# Designing a nanobody against a bacterial HTH cro/C1-type protein

This site asks a binder to satisfy three kinds of chemistry at once: a helical face carrying both acidic and basic side chains, a small hydrophobic patch, and a strand with backbone groups available for pairing. It belongs to a bacterial HTH cro/C1-type domain-containing protein, and the binder is a 113-residue nanobody. Every structure and binding outcome here is computed, and none is measured.

Target sequence: MNYSYTTRNITYMQQKTYDNSIKFGKRVKELRLKSCKSLNNFVMTRGGLSTATWSRIENGVNDIKLSTIIKVAALLNISVGQLMKDIDFDYSIDE

Starting nanobody: DVQLQASGGGSVQAGGSLRLSCVASQNILSMAAVGWYRQVPGSQRERVALIIDENTFYAGSVEGRFTISRDNAKNSIYLQMNNLKPEDSAVYYCRALDKRAYWGQGTQVTVSS

Predicted complex (target, then binder):
């Protein structure tokens, strides 16, 4: 089933932020799938964030706060360092 | 490198429809995201529609009128644009995100009242 979300118009300078959020979300989803295939079951057993919030994090369509990153790491029972491992972020700075 | 070839632009009267196509040189199923952007002269490009895994996302201004889809066998993504408005006039670009972002060439969409 396809989800549809309304997204705001983004500036060119925000595109790299959203690209990096998508890459982070893929990593979160990968780690969650290793723990539990069902997102709903994962959320029900771990708590802390809603299913809707987890889904938005895994899809990465919006920027993410440090506080949310720490909470994700805690709910996955890993360090922030392990959470971020091997993510191929775009480190370039827009002009 | 991923090469993207966009097509399907043109001129249409308001209320009309167009379908944009974009063919990728590599398997689009493996991409982190694929989608369509548009740009009006003097403005920045804006995100129109995205596919991430099994999910689709739309700008509020096009929701309900535009539909993004993909055909993995043809390595293509599409944008079906219905009930077009003059404000939809822009150059449309397809984009694929792997480790880096790749852009197709623009295709002009012009909607006259």

Numbering runs sequentially along each chain and follows no antibody scheme. Residues belong to the nanobody unless marked as the target's.

In the starting model, CDR2 meets the target's N-terminal strand and reaches target Ile22, Lys26, Lys29, Asn59 and Val61. CDR1 and CDR3 lie against the helical face, and the framework adds contacts with target Ile10, Thr11, Gln15 and Tyr18. Each step mutates the running best, initially this design.

## Step 1: Ile52→Trp/Arg95→Lys

Ile52 in CDR2 rests against target Ile22 and Asn59, while Arg95 in CDR3 forms a salt bridge with target Asp19. It seems from the prediction that this variant binds far less strongly than the running best. No reliable pose emerges, possibly because tryptophan is too bulky here, and neither mutation is kept.

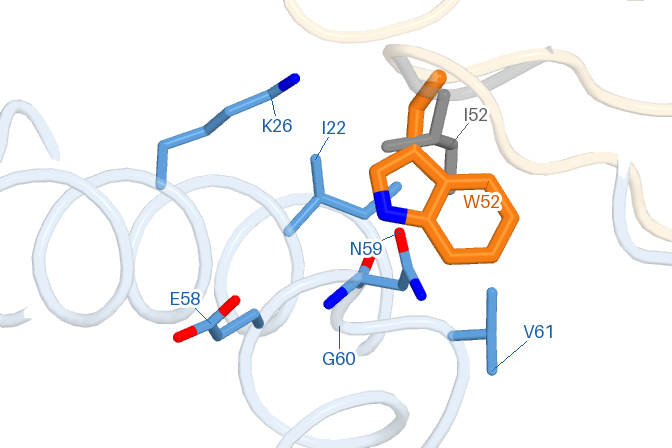
Ile52→Trp is overlaid on the earlier pose near target Ile22, Asn59 and Val61, with the old side chain gray, the new one orange and target residues blue. Here and below, any dashes link polar atoms that lie close in one sampled model; the description keeps to bonds found in a majority of the models.

## Step 2: Ala32→Tyr/Arg95→Lys

Ala32 in CDR1 hydrogen-bonds through its backbone to target Lys26, and Arg95 pairs with target Asp19. Predicted binding outlook: likely positive.

Tyr32 keeps that bond and now lies against target Lys23 and Lys26, whose long carbon chains plausibly suit an aromatic ring. Lys95 preserves the salt bridge, which points to tryptophan as the problem in step 1. Arg45 gains a bond to target Gln15, while Tyr58 loses its backbone pairing with target Tyr5. Both mutations carry forward.

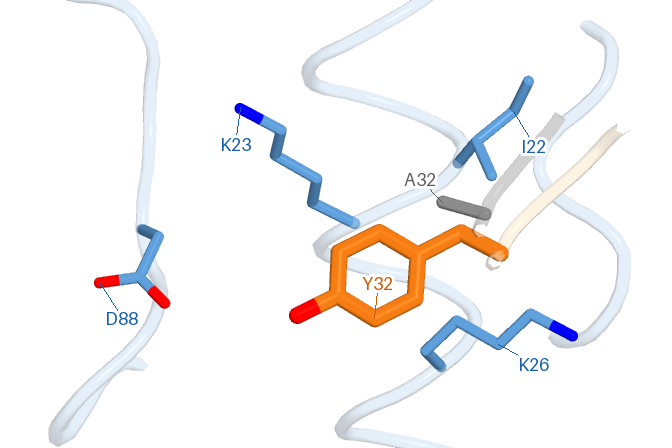
Ala32→Tyr is shown beside target Ile22, Lys23, Lys26 and Asp88.

## Step 3: Leu97→Tyr/Lys99→Gln/Ala101→Ser

In CDR3, Leu97 sits against target Asp19 and Ile22, Lys99 contacts target Lys23 and Asp88, and Ala101 grazes target Asp19. What is modeled is a more polar, less positive loop, and it appears to impair binding severely. The complex has no dependable pose. Crowding by Tyr97 is one possible cause, and all three mutations are dropped.

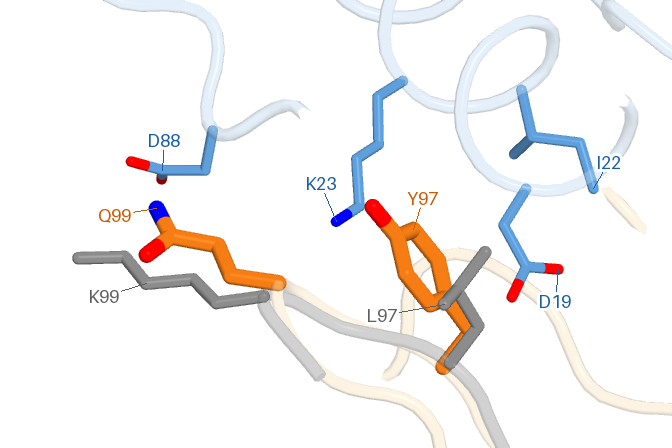
Leu97→Tyr/Lys99→Gln is overlaid on the earlier pose near target Asp19, Ile22, Lys23 and Asp88.

## Step 4: Ala33→Gly/Ile52→Pro

Ala33 in CDR1 and Ile52 both touch target Ile22, and Ile52 also meets target Asn59. Following these mutations, predicted binding falls sharply. The model cannot place the nanobody with confidence. Glycine removes a methyl group and proline constrains the backbone, so either may disturb the fit around target Ile22. The running best stands.

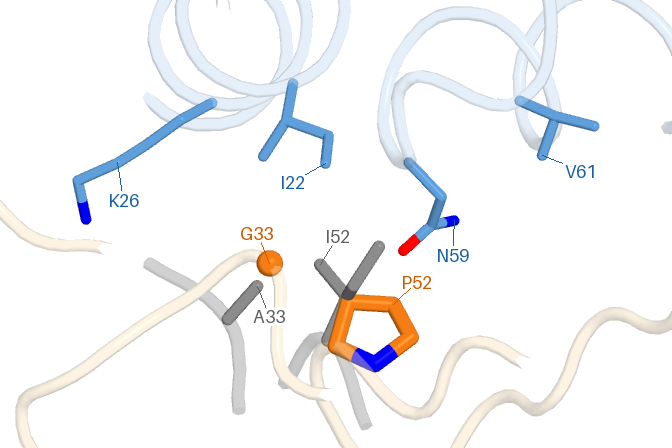
Ala33→Gly/Ile52→Pro is shown with target Ile22, Lys26, Asn59 and Val61.

## Step 5: Asn55→His/Lys95→Gln

Asn55 in CDR2 hydrogen-bonds to target Asn59, and Lys95 balances the charge of target Asp19. This variant seems, as computed, to bind less strongly than the running best.

His55 only brushes its former partner, and Gln95 replaces the salt bridge with a hydrogen bond. Tyr32 and Arg45 also lose backbone bonds to the target. Either weakened polar contact could account for the decline, and the pair is set aside.

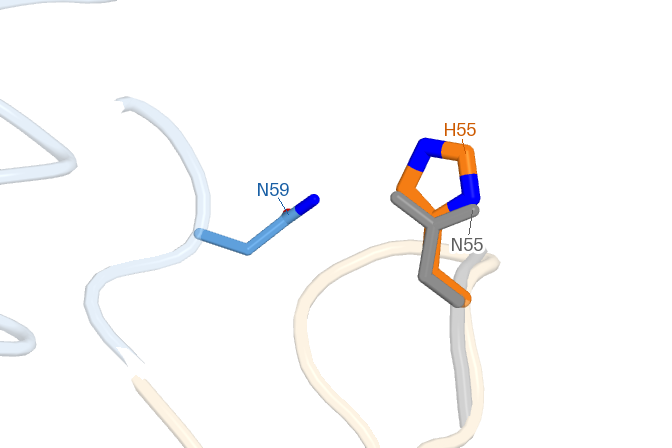
Asn55→His is shown next to target Asn59.

## Step 6: Tyr32→Gln/Asp53→Arg

Tyr32 covers target Lys23 and Lys26, while Asp53 in CDR2 forms salt bridges with target Lys26 and Lys29. Modeled binding outlook: likely negative.

The pose shifts, and Gln32 touches only target Lys26. Arg53 leans on that lysine and bonds to the backbone of target Glu58. Losing the ring and placing a positive charge beside lysines may both contribute. Neither mutation stays.

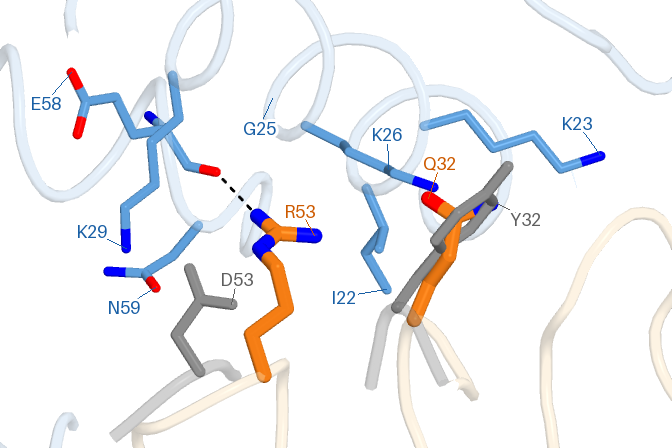
Tyr32→Gln/Asp53→Arg is shown among target Lys23, Lys26, Lys29 and Glu58.

## Step 7: Asp53→Leu/Asn55→Gly

Asp53 pairs with target Lys26 and Lys29, and Asn55 bonds to target Asn59. The modeled change removes both polar side chains, and it appears to weaken binding greatly. With no trustworthy pose, lost polar contacts cannot be separated from a poor fit of branched leucine or a looser loop. The variant is discarded.

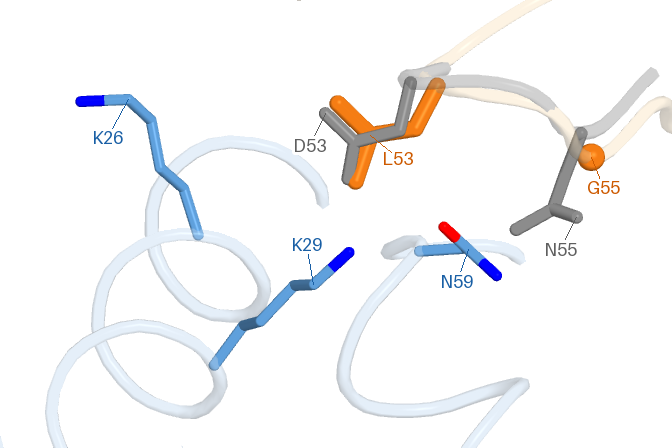
Asp53→Leu/Asn55→Gly is shown with target Lys26, Lys29 and Asn59.

## Step 8: Phe57→Trp/Asp98→Gly/Lys99→Asn

Phe57 in CDR2 lies on target Asn59 and Val61. In CDR3, Asp98 skims target Lys23, while Lys99 bonds to it through the backbone and touches target Asp88. Following these mutations, expected binding is reduced.

In a shifted pose, Gly98 and Asn99 both make backbone bonds to target Lys23, but Asn99 misses target Asp88 and Trp57 retains only target Val61. The larger ring may fit less well, though its effect is not isolated. The running best is unchanged.

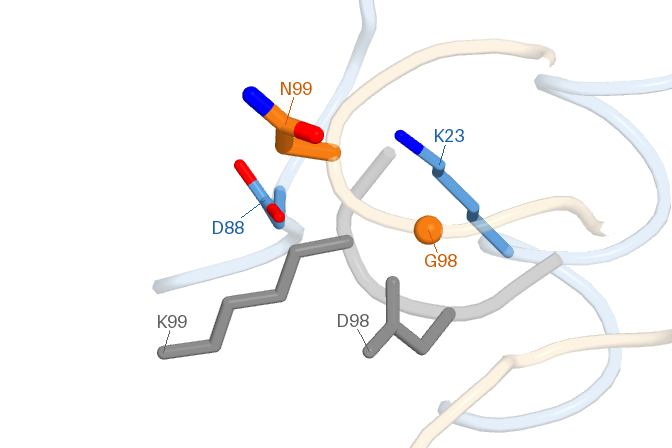
Asp98→Gly/Lys99→Asn is shown near target Lys23 and Asp88.

## Step 9: Ile52→Val/Phe57→Met/Tyr58→Val

Ile52 contacts target Ile22 and Asn59, Phe57 contacts target Asn59 and Val61, and neighboring Tyr58 has no steady partner. The prediction suggests that this variant binds more strongly than the running best.

The nanobody moves, with Val52 still on target Ile22. Met57 reaches target Tyr5, Thr7 and Val61, and Val58 pairs backbone to backbone with target Tyr5 and Thr7. The framework trades some contacts for bonds to the backbone of target Tyr12 and Met13. Slimmer side chains plausibly let CDR2 settle along the target strand, and all three carry forward.

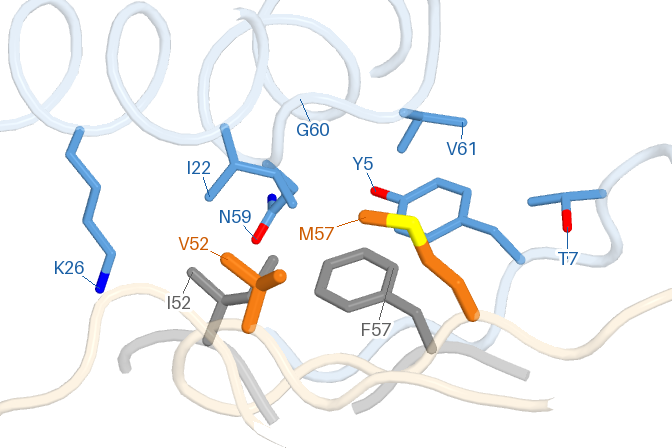
Ile52→Val/Phe57→Met is shown with target Tyr5, Thr7, Ile22 and Val61.

## Step 10: Tyr32→Asn/Met57→Phe/Lys95→Arg

Tyr32 now bonds to target Asp88 as well as covering target Lys23 and Lys26. Met57 touches target Tyr5, Thr7 and Val61, and Lys95 engages target Gln15 and Asp19. Computed binding outlook: likely negative.

Asn32 holds only target Lys26, Phe57 exchanges target Thr7 for target Asn59, and Arg95 keeps the salt bridge but loses target Gln15. These losses apparently outweigh gains elsewhere, including a salt bridge from Glu54 to target Lys29. None of the mutations is retained.

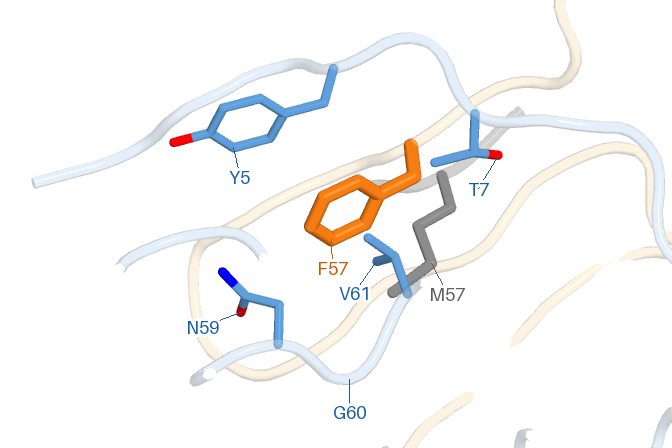
Met57→Phe is shown beside target Tyr5, Thr7, Asn59 and Val61.

## Step 11: Asp98→Thr/Ala101→Val

Both positions sit at the fringe of the interface, Asp98 near target Lys23 and Ala101 near target Asp19. What is modeled is a pair of β-branched replacements, and it appears to enhance binding.

Thr98 makes a backbone bond to target Lys23, and framework Tyr37 gains a hydrogen bond to target Gln15. Val101 only grazes target Gln15 and Asp19, so the benefit may come from a better-positioned CDR3. Both mutations join the running best.

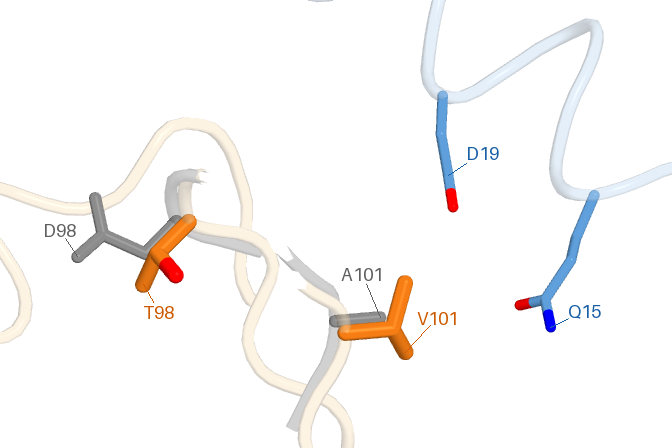
Asp98→Thr/Ala101→Val is shown with target Gln15 and Asp19.

## Step 12: Asp53→Met/Asn55→Gly

Asp53 bridges target Lys26 and Lys29, and Asn55 hydrogen-bonds to target Tyr3 and Asn59. Following these mutations, predicted binding is about the same.

Met53 lies along both lysines, Gly55 makes little contact, and Glu54 picks up backbone bonds to target Tyr3 and Asn59. These replacements may offset the lost polar contacts. The contrast with step 7 could reflect methionine's flexibility or the mutations adopted since then. The running best keeps Asp53 and Asn55.

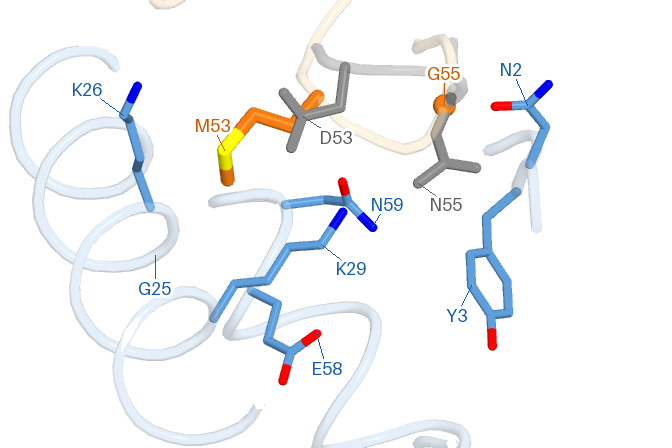
Asp53→Met/Asn55→Gly is shown among target Tyr3, Lys26, Lys29 and Asn59.

## Step 13: Tyr32→Trp/Thr56→Val

Tyr32 touches target Lys23 and Lys26 and bonds to target Asp88. Thr56 in CDR2 pairs with the target strand and hydrogen-bonds to target Ser4. In the model, this variant seems to bind far less strongly than the running best.

The lysine contacts and strand pairing survive, but the bonds to target Asp88 and Ser4 vanish, suggesting that one or both hydroxyls matter. Tyr37 also leaves target Gln15, and Asp53 loses one salt bridge, although Lys99 gains one with target Asp88. Both mutations are dropped.

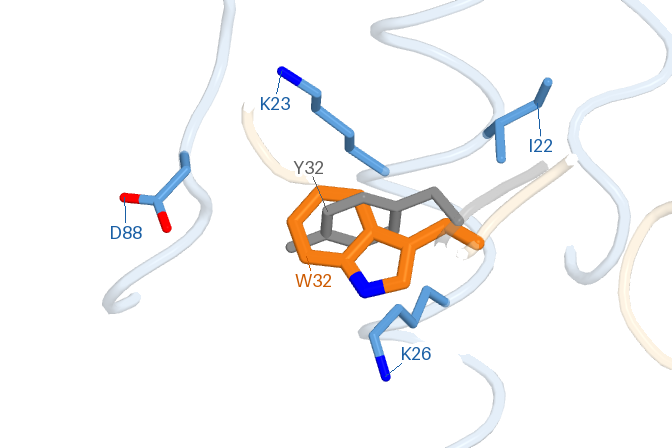
Tyr32→Trp is shown near target Ile22, Lys23, Lys26 and Asp88.

## Step 14: Met57→Arg/Val101→Ala

Met57 nestles among target Tyr5, Thr7, Ile22 and Val61, while Val101 lightly touches target Gln15 and Asp19. Predicted binding outlook: likely very negative.

Arg57 keeps only target Val61 from that group and bonds to the backbone of target Asn59. The pose shifts, breaking framework bonds to target Tyr12 and Met13. A charge probably suits this largely nonpolar patch poorly, though Ala101 may contribute. The running best holds.

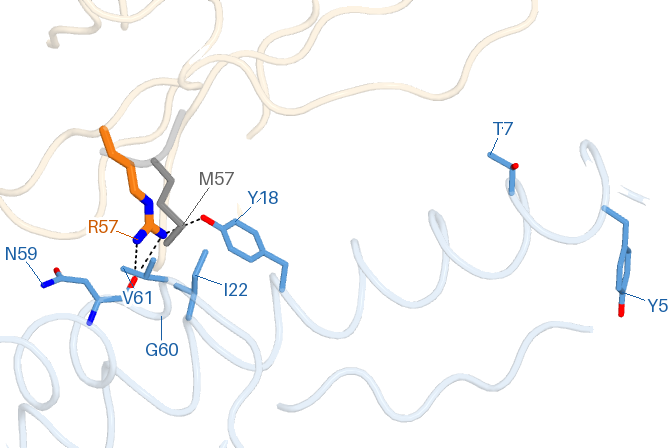
Met57→Arg is shown with target Tyr5, Thr7, Ile22, Asn59 and Val61.

## Step 15: Asn55→Ile/Met57→Trp/Lys95→Asn

Asn55 bonds to target Tyr3 and Asn59, Met57 fills the patch around target Val61, and Lys95 links target Gln15 and Asp19. Modeled together, these mutations appear to impair binding severely. No credible pose remains. The result echoes steps 5 and 8, so lost polar partners and excess bulk are both plausible causes. Nothing is carried forward.

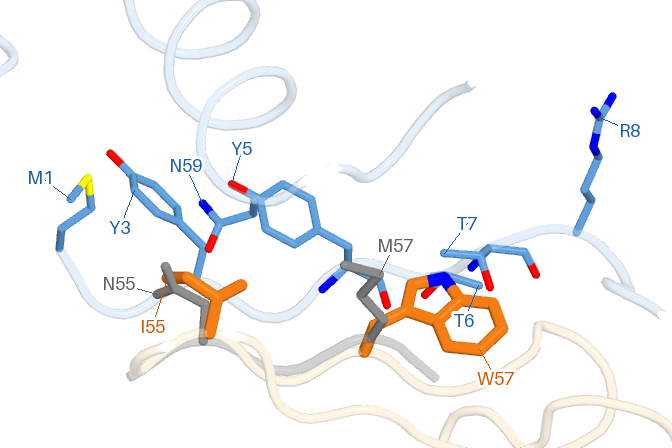
Asn55→Ile/Met57→Trp is overlaid on the earlier pose near target Tyr3, Tyr5, Thr7 and Asn59.

## Step 16: Leu50→Asp/Thr56→Ile/Thr98→Arg

Leu50 in CDR2 just reaches target Ile22, Thr56 bonds to target Tyr3, Ser4 and Tyr5, and the Thr98 backbone bonds to target Lys23. Following these mutations, computed binding drops steeply.

Asp50 has no steady partner, Ile56 keeps the strand pairing but loses the bond to target Ser4, and Arg98 scarcely meets target Lys23. As in step 13, a nonpolar residue at position 56 accompanies lost bonds from Tyr37 and Asp53, although either new charge could also be responsible. The variant is set aside.

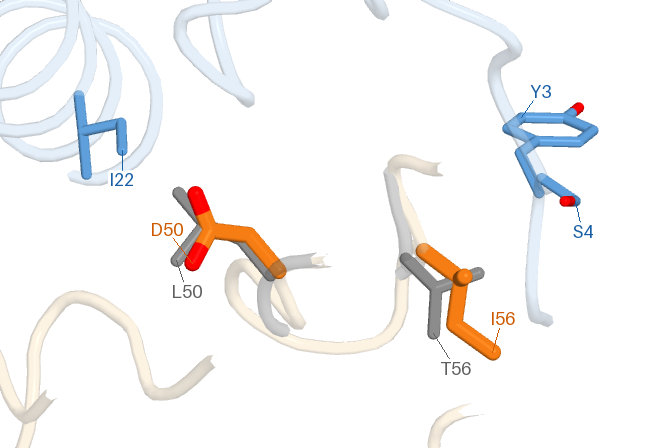
Leu50→Asp/Thr56→Ile is shown with target Tyr3, Ser4 and Ile22.

## The resulting design

The best design is the one from step 11, carrying Ala32→Tyr/Ile52→Val/Phe57→Met/Tyr58→Val/Arg95→Lys/Asp98→Thr/Ala101→Val. It is predicted to bind far better than the starting nanobody, and its interface is modeled with confidence.

Final sequence: DVQLQASGGGSVQAGGSLRLSCVASQNILSMYAVGWYRQVPGSQRERVALIVDENTMVAGSVEGRFTISRDNAKNSIYLQMNNLKPEDSAVYYCKALTKRVYWGQGTQVTVSS

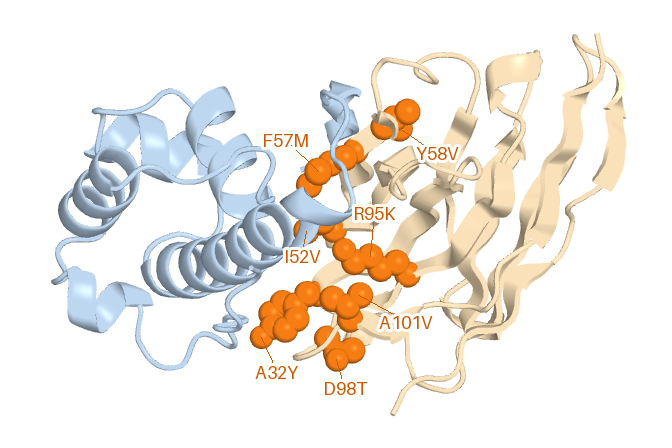
The whole final complex is shown with the target pale blue, the nanobody pale orange and the side chains that differ from the start as orange spheres.

## What this target wants

Because every step combines mutations, preferences at single positions remain inferences. The predictions favor a CDR2 paired with the target strand through Thr56 and Val58, with a hydroxyl at position 56 for target Ser4. Around target Ile22 and Val61, they favor modest hydrophobic side chains: Ala33, Val52, Leu97 and flexible Met57. Framework residues 44 to 47 extend the interface along the target loop, and Tyr37 meets target Gln15.

On the charged face, they favor tyrosine at position 32 to span target Lys23, Lys26 and Asp88, lysine at position 95 for target Asp19, and backbone bonds from positions 98 and 99 to target Lys23. Asp53 and Asn55 suit their polar neighbors, although methionine and glycine together do about as well in the final background.

The predictions disfavor combinations that put large rings at positions 52, 57 or 97, proline at 52, or arginine at 53 or 57, and those that remove the charge at 95 or the hydroxyls at 32 and 56.